# Side-chain swaps in a nanobody against a helix-turn-helix protein

The target was a helix-turn-helix protein from Actinomycetes.

Target sequence: MNLSDLKTSAQVHDEQRHDPEFRSEWDRTAFANDVALRILRYRQEHGLTQAGLAREVGMTQSVIARLESGDQPPSIATLVKLSKGTGMDFNIKVSGGAVEFIAA

Starting nanobody, numbered sequentially: QLQLVETGGGLVKPGGSLRLSCVVSGFPVRLAFMAWVRQAPGKELEWVSTINGNSGRAYYEDSVRGRFTISTDNAKNTLYLQMSSLKPEDTAVYYCARVNYYSSTGTYSYDPWGQGTQVTVSS

Folding the sequences together gives this model.
Amino acid sequence: MNLSDLKTSAQVHDEQRHDPEFRSEWDRTAFANDVALRILRYRQEHGLTQAGLAREVGMTQSVIARLESGDQPPSIATLVKLSKGTGMDFNIKVSGGAVEFIAA
Amino acid sequence: QLQLVETGGGLVKPGGSLRLSCVVSGFPVRLAFMAWVRQAPGKELEWVSTINGNSGRAYYEDSVRGRFTISTDNAKNTLYLQMSSLKPEDTAVYYCARVNYYSSTGTYSYDPWGQGTQVTVSS
């Protein structure tokens, strides 16, 4: 039996699905976390400091540090700069008051 | 490579305590929602607890609330489950996993998963 198949069971998710505080917390934080993770991964794969990445994308080091903290979601303008400077593609969906990536 | 390794399971008497650990490689727990999920013999997977690694906000299934505490050590990239007042019905394999939630469809998935650690509560 493949545990990945079991991980998609609705029974595993039932109580979390109905918790409005969890949903609100996810909606507030998950997109910012995902962008932060992508930036961290890009910088590490390319041997860049935060300042080095900042120069490549036309930002300050403090902006990169804030993005990597995951504390706040980036603006659309920020995503455009990141895409232009790094070649990353961001496929996002905005619906139901939340922002999420469509493809992993 | 993403990897989750659970440790800390064992045999304990009712009323006892255990602390489970989950060492995470390949992503920082501070940027993830992390969960403990368990499977008792012959039963389906049951969600136990979730934590937002960034905020530290924690969520518990009703039967463990007040007995279990989920936490992270972001510097060690490690997730914990402190279990106390253990009961025979807590007997299960305990898995850690990263939570993914899709607000638009209201669906969850867990990926990656650990291999699990056995907890047995018995006299």

All structures and outcomes below were predicted rather than measured, and real binding may differ.

## CDR2 and the neighbouring loops

The swap p.Asn54Lys was predicted to improve binding. In CDR2, Asn54 had hydrogen-bonded to the target's Asp71 and Ser69 backbone. Lysine kept the backbone bond and formed a salt bridge with Asp71, a charge pairing that plausibly explained the gain. This mutant became the template, the design on which further swaps were made.

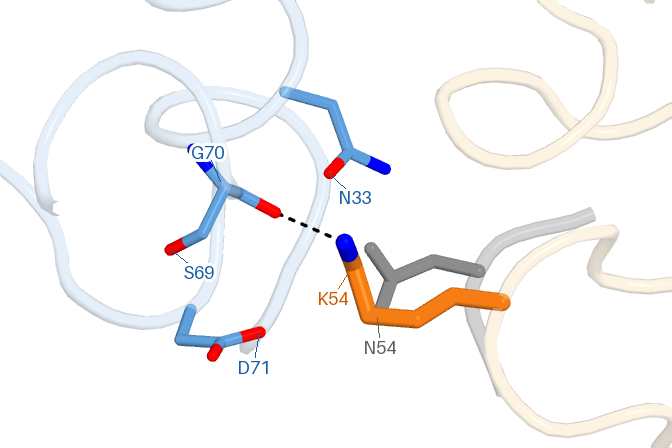
The p.Asn54Lys swap, with the old side chain gray, the new one orange, and target Ser69, Gly70 and Asp71 blue. Only one of the repeated predictions is pictured each time, with dashes for its possible hydrogen bonds; the text goes by what most predictions agree on, which may be fewer bonds.

Computed binding fell sharply with p.Leu31Gln + p.Lys54Asn + p.Ser103Met, and the nanobody could not be placed reliably. Asn54 had been tolerated at the start, so suspicion fell on the other swaps. Leu31 in CDR1 had rested against target Asn33, Ala36 and Leu37, while Ser103 in CDR3 had hydrogen-bonded to target Asp27 and Glu100.

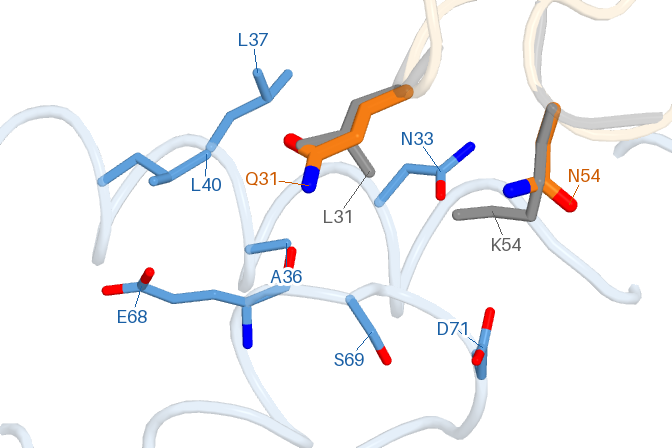
The p.Leu31Gln + p.Lys54Asn swaps laid onto the template's pose, with target Asn33, Leu37 and Asp71.

## CDR3 and the target helix around Trp26

The mutant p.Pro28Tyr + p.Tyr101Trp + p.Gly106Arg was predicted to bind more weakly. In CDR1, Tyr28 gained a hydrogen bond to target Gln44 but lost contact with Leu37. In CDR3, Trp101 lacked tyrosine's hydrogen bond to target Arg23, and Arg106 brought a possibly repulsive charge near that same arginine.

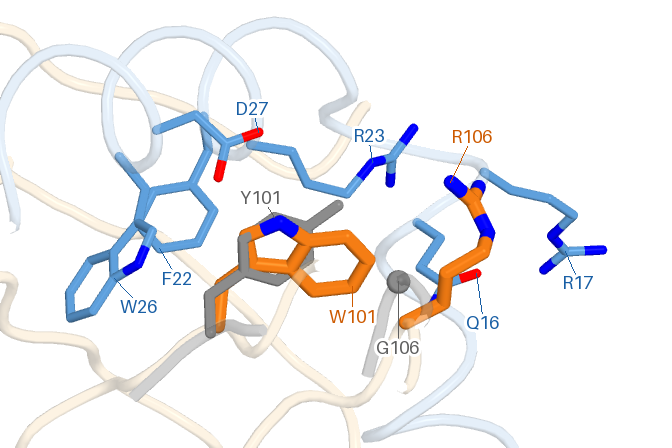
The p.Tyr101Trp + p.Gly106Arg swaps beside target Phe22, Arg23 and Trp26.

A predicted loss also followed p.Pro28Ile + p.Tyr101Arg. The binder's Pro28 had lain against target Leu37 and Leu40, whereas isoleucine only grazed Leu40. Arg101 formed a salt bridge with target Asp27 but left Phe22 and Arg23, suggesting that the charge pair could not repay the lost packing.

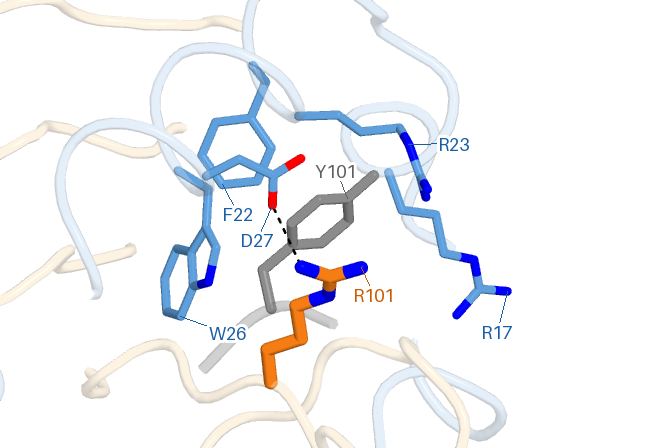
The p.Tyr101Arg swap among target Phe22, Arg23, Trp26 and Asp27.

With p.Val99Pro + p.Tyr108Ile, computed binding went up. Ile108 kept tyrosine's packing against target Gln16, Arg17 and Phe22 without its hydrogen bonds, and Pro99 only brushed target Trp26. Proline may have stiffened CDR3, but these contacts did not explain the gain. Both swaps entered the template.

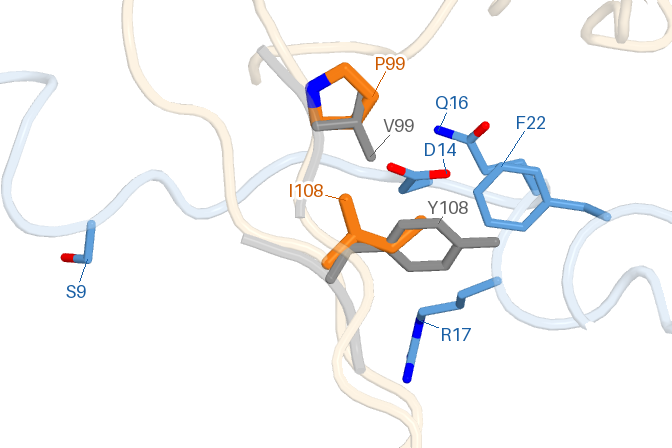
The p.Val99Pro + p.Tyr108Ile swaps with target Gln16, Arg17 and Phe22.

## CDR1 and its surroundings

The combination p.Arg30Tyr + p.Asn52Ser + p.Arg57Lys was predicted to bind more tightly. Tyr30 retained a hydrogen bond to the target's Glu68 backbone and leaned on Ser69. In CDR2, Ser52 gave up a hydrogen bond to target Glu25, while the salt bridge from position 57 moved from target Glu21 to Glu25. No swap could be credited alone, and all three were carried forward.

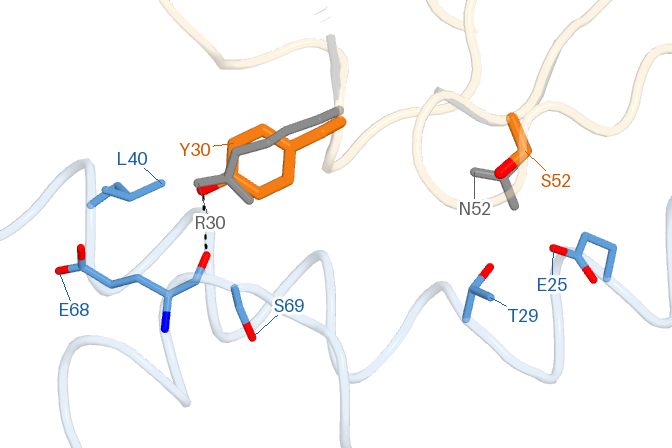
The p.Arg30Tyr + p.Asn52Ser swaps with target Glu25, Glu68 and Ser69.

The pair p.Phe27Ser + p.Thr107Asn was predicted to impair binding. Binder position 27 only skimmed target Leu37 before and after, and Asn107 in CDR3 scarcely reached target Ser9 and Arg17. The contacts gave no clear reason, although Phe27 may have supported the shape of CDR1.

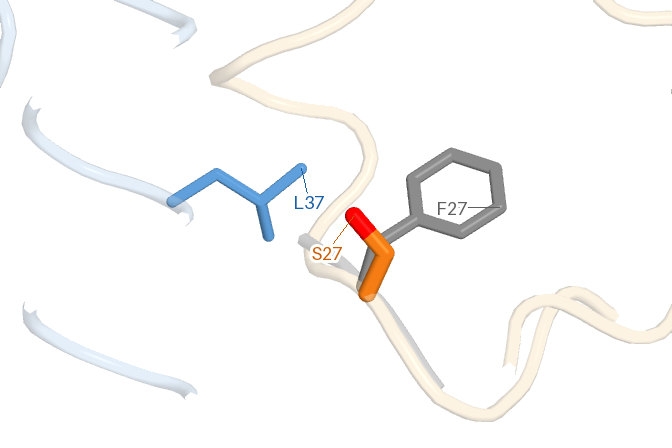
The p.Phe27Ser swap near target Leu37.

On its own, p.Phe33Arg caused a large predicted loss. The binder's Phe33 had nestled against target Phe22, Glu25 and Trp26, and with arginine no dependable arrangement emerged. A flexible, charged side chain apparently suited this largely aromatic patch poorly, despite the nearby glutamate.

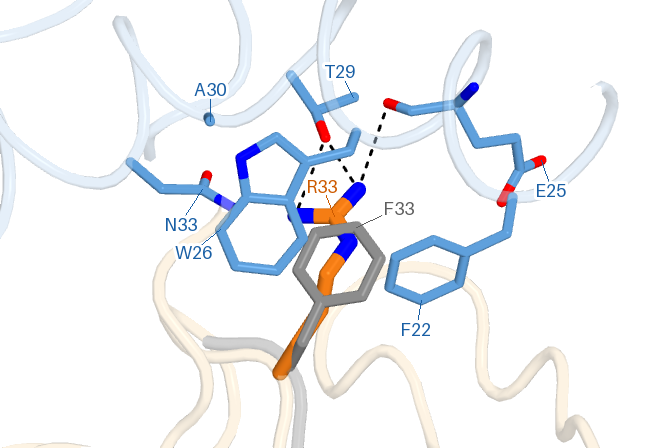
The p.Phe33Arg swap with target Phe22, Glu25 and Trp26.

## The aromatic patch at target Phe22 and Trp26

Computed binding went down with p.Tyr101Ile + p.Gly106Gln. Ile101 still touched target Phe22, Arg23 and Trp26, but its backbone no longer bonded to Trp26, and binder Ser103 lost its bond to target Asp27. Gln106, like glycine, hardly met target Arg17. Hydrophobic contact alone may have been insufficient at position 101.

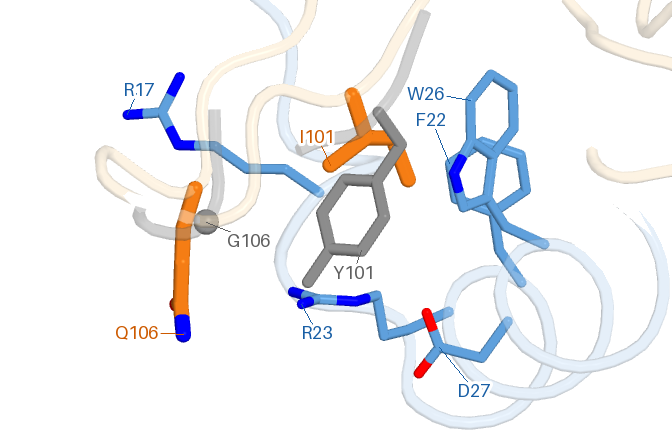
The p.Tyr101Ile + p.Gly106Gln swaps beside target Arg17, Arg23 and Trp26.

The p.Phe33Tyr mutant was less likely to bind, by the model. Its ring stayed against target Phe22 and Trp26, and it gained hydrogen bonds to target Thr29 and the Glu25 backbone. These may not have covered the cost of burying a hydroxyl. Binder Trp47 and Tyr59 also lost their respective packing against target Glu15 and Glu21.

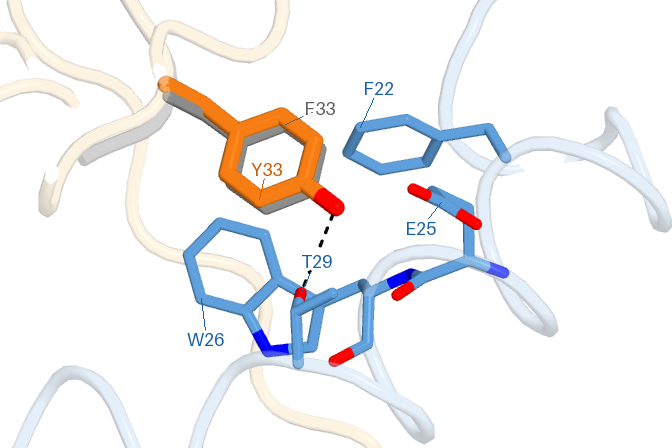
The p.Phe33Tyr swap among target Phe22, Glu25, Trp26 and Thr29.

For p.Phe33Ile + p.Ser103Thr + p.Gly106Leu, predicted binding was far weaker. Ile33 met the same target residues as phenylalanine, but Thr103 lost the bond to target Asp27, and Leu106 made only glancing contact. The nanobody shifted, pulling its Pro28 off target Leu37 and Leu40. Removal of the flat ring was a plausible cause, though not an isolated one.

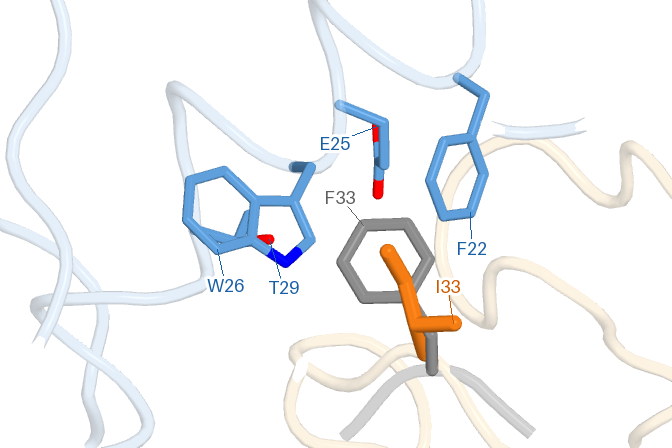
The p.Phe33Ile swap facing target Phe22, Glu25 and Trp26.

## CDR3 and the ends of the target chain

The swaps p.Tyr30Ala + p.Ser103Phe + p.Ser104Asp were predicted to impair binding severely. Phe103 reached the target's aromatic patch and Asp104 formed a salt bridge with target Lys93. However, Ala30 lost hold of target Glu68 and Ser69, and binder Tyr101 no longer lay against target Arg23. The new contacts seemingly could not replace the old.

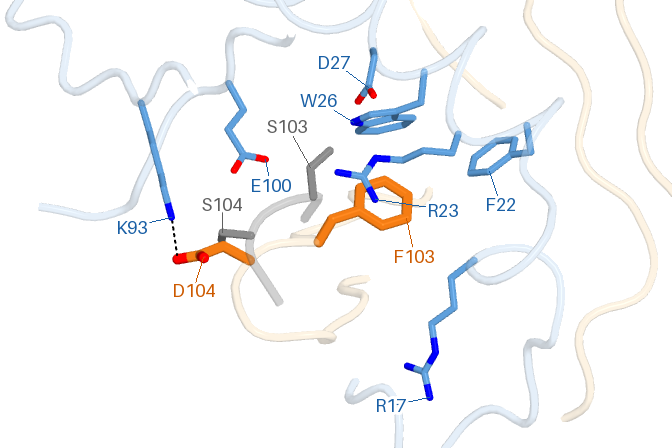
The p.Ser103Phe + p.Ser104Asp swaps with target Phe22, Trp26 and Lys93.

Computed binding was essentially unchanged by p.Ile108Val, and the template kept isoleucine. Valine traded packing against target Gln16, Arg17 and Phe22 for contact with Asp14 and backbone hydrogen bonds to Ser9, apparently an even exchange.

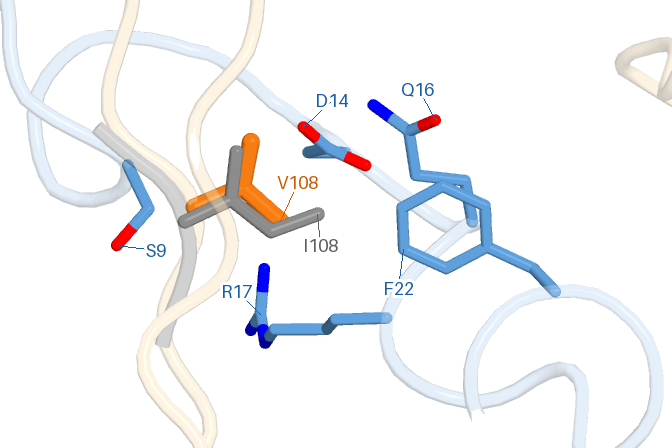
The p.Ile108Val swap with target Ser9, Asp14, Gln16 and Phe22.

A large predicted loss accompanied p.Phe27Gln + p.Asn100Trp + p.Tyr110His. The binder's Tyr110 had sat against target Val12 and hydrogen-bonded to Asp14 and Gln16, whereas histidine found no lasting partner. Gln27 and Trp100 met target Leu37 and Ala10, respectively, but the nanobody moved, and its framework residues Leu45 and Trp47 lost their backbone bonds to target His13.

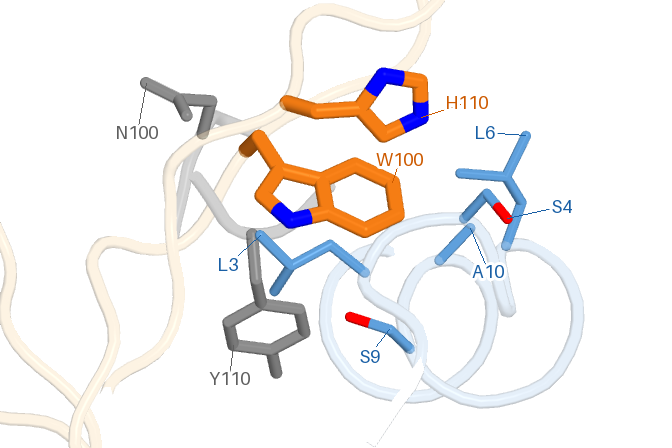
The p.Asn100Trp + p.Tyr110His swaps near target Leu6, Ser9 and Ala10, with the old binder laid onto the new pose.

The p.Ser103Arg mutant was predicted to bind about as well as the template and was not adopted. Arginine turned the hydrogen bond with target Asp27 into a salt bridge and reached target Ser95 and Ala98, while binder Tyr110 lost its bond to target Gln16. Size alone at position 103 therefore seemed unlikely to explain the earlier losses.

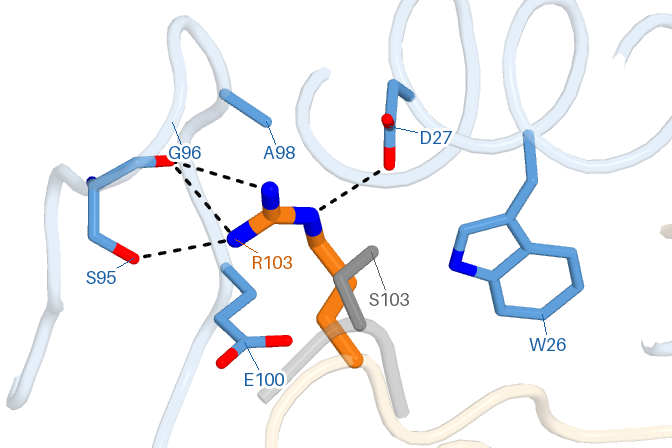
The p.Ser103Arg swap beside target Asp27, Ser95, Ala98 and Glu100.

With p.Asn100Ile + p.Tyr110Asp, computed binding dropped steeply. Ile100 only grazed target Ser9, and Asp110 made no persistent contact. Again the nanobody shifted and lost its backbone pairing with target His13. Tyr110 may have helped hold this segment in place, although position 100 had changed alongside it both times.

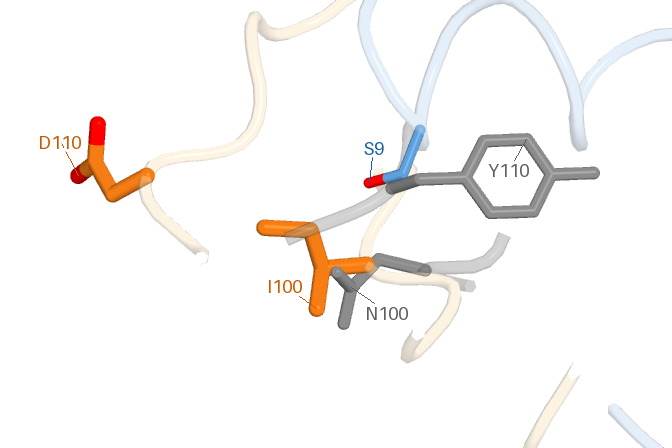
The p.Asn100Ile + p.Tyr110Asp swaps near target Ser9, with the old binder laid onto the new pose.

## The interface as a whole

The best design carried p.Arg30Tyr + p.Asn52Ser + p.Asn54Lys + p.Arg57Lys + p.Val99Pro + p.Tyr108Ile. It was predicted to bind far more tightly than the starting nanobody, with a confidently modelled interface.

Final sequence: QLQLVETGGGLVKPGGSLRLSCVVSGFPVYLAFMAWVRQAPGKELEWVSTISGKSGKAYYEDSVRGRFTISTDNAKNTLYLQMSSLKPEDTAVYYCARPNYYSSTGTISYDPWGQGTQVTVSS

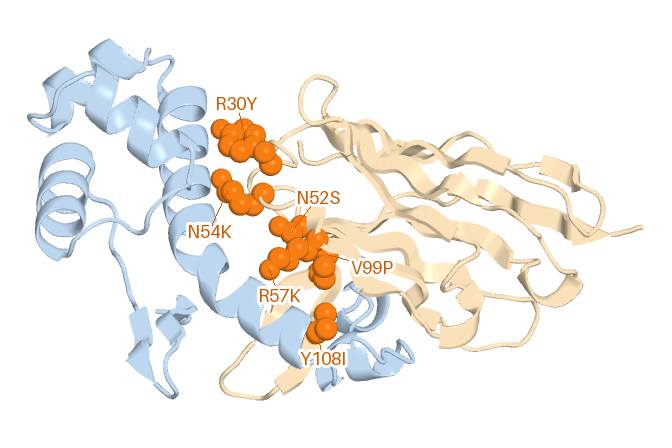
The final complex, with the target pale blue, the binder pale orange and side chains differing from the start as orange spheres.

The predictions favored a binder that covered target Phe22 and Trp26 with phenylalanine at position 33 and tyrosine at 101. Evidence was firmest for Phe33, where even an added hydroxyl lowered computed binding. In CDR2 they favored lysine at 54, facing target Asp71, and, as part of a combined swap, lysine at 57, facing target Glu25.

On evidence from combined swaps, they also favored keeping the binder's nonpolar Pro28 and Leu31 against target Leu37, its Tyr30 beside target Glu68 and Ser69, and its Tyr110 against target Val12, Asp14 and Gln16. Alongside Pro99, binder position 108 accepted isoleucine or valine, and 103 accepted serine or arginine. The changes to avoid were replacing Phe33, probably replacing Gly106, and gaining new polar contacts at the expense of established packing or of the framework's backbone pairing with target His13.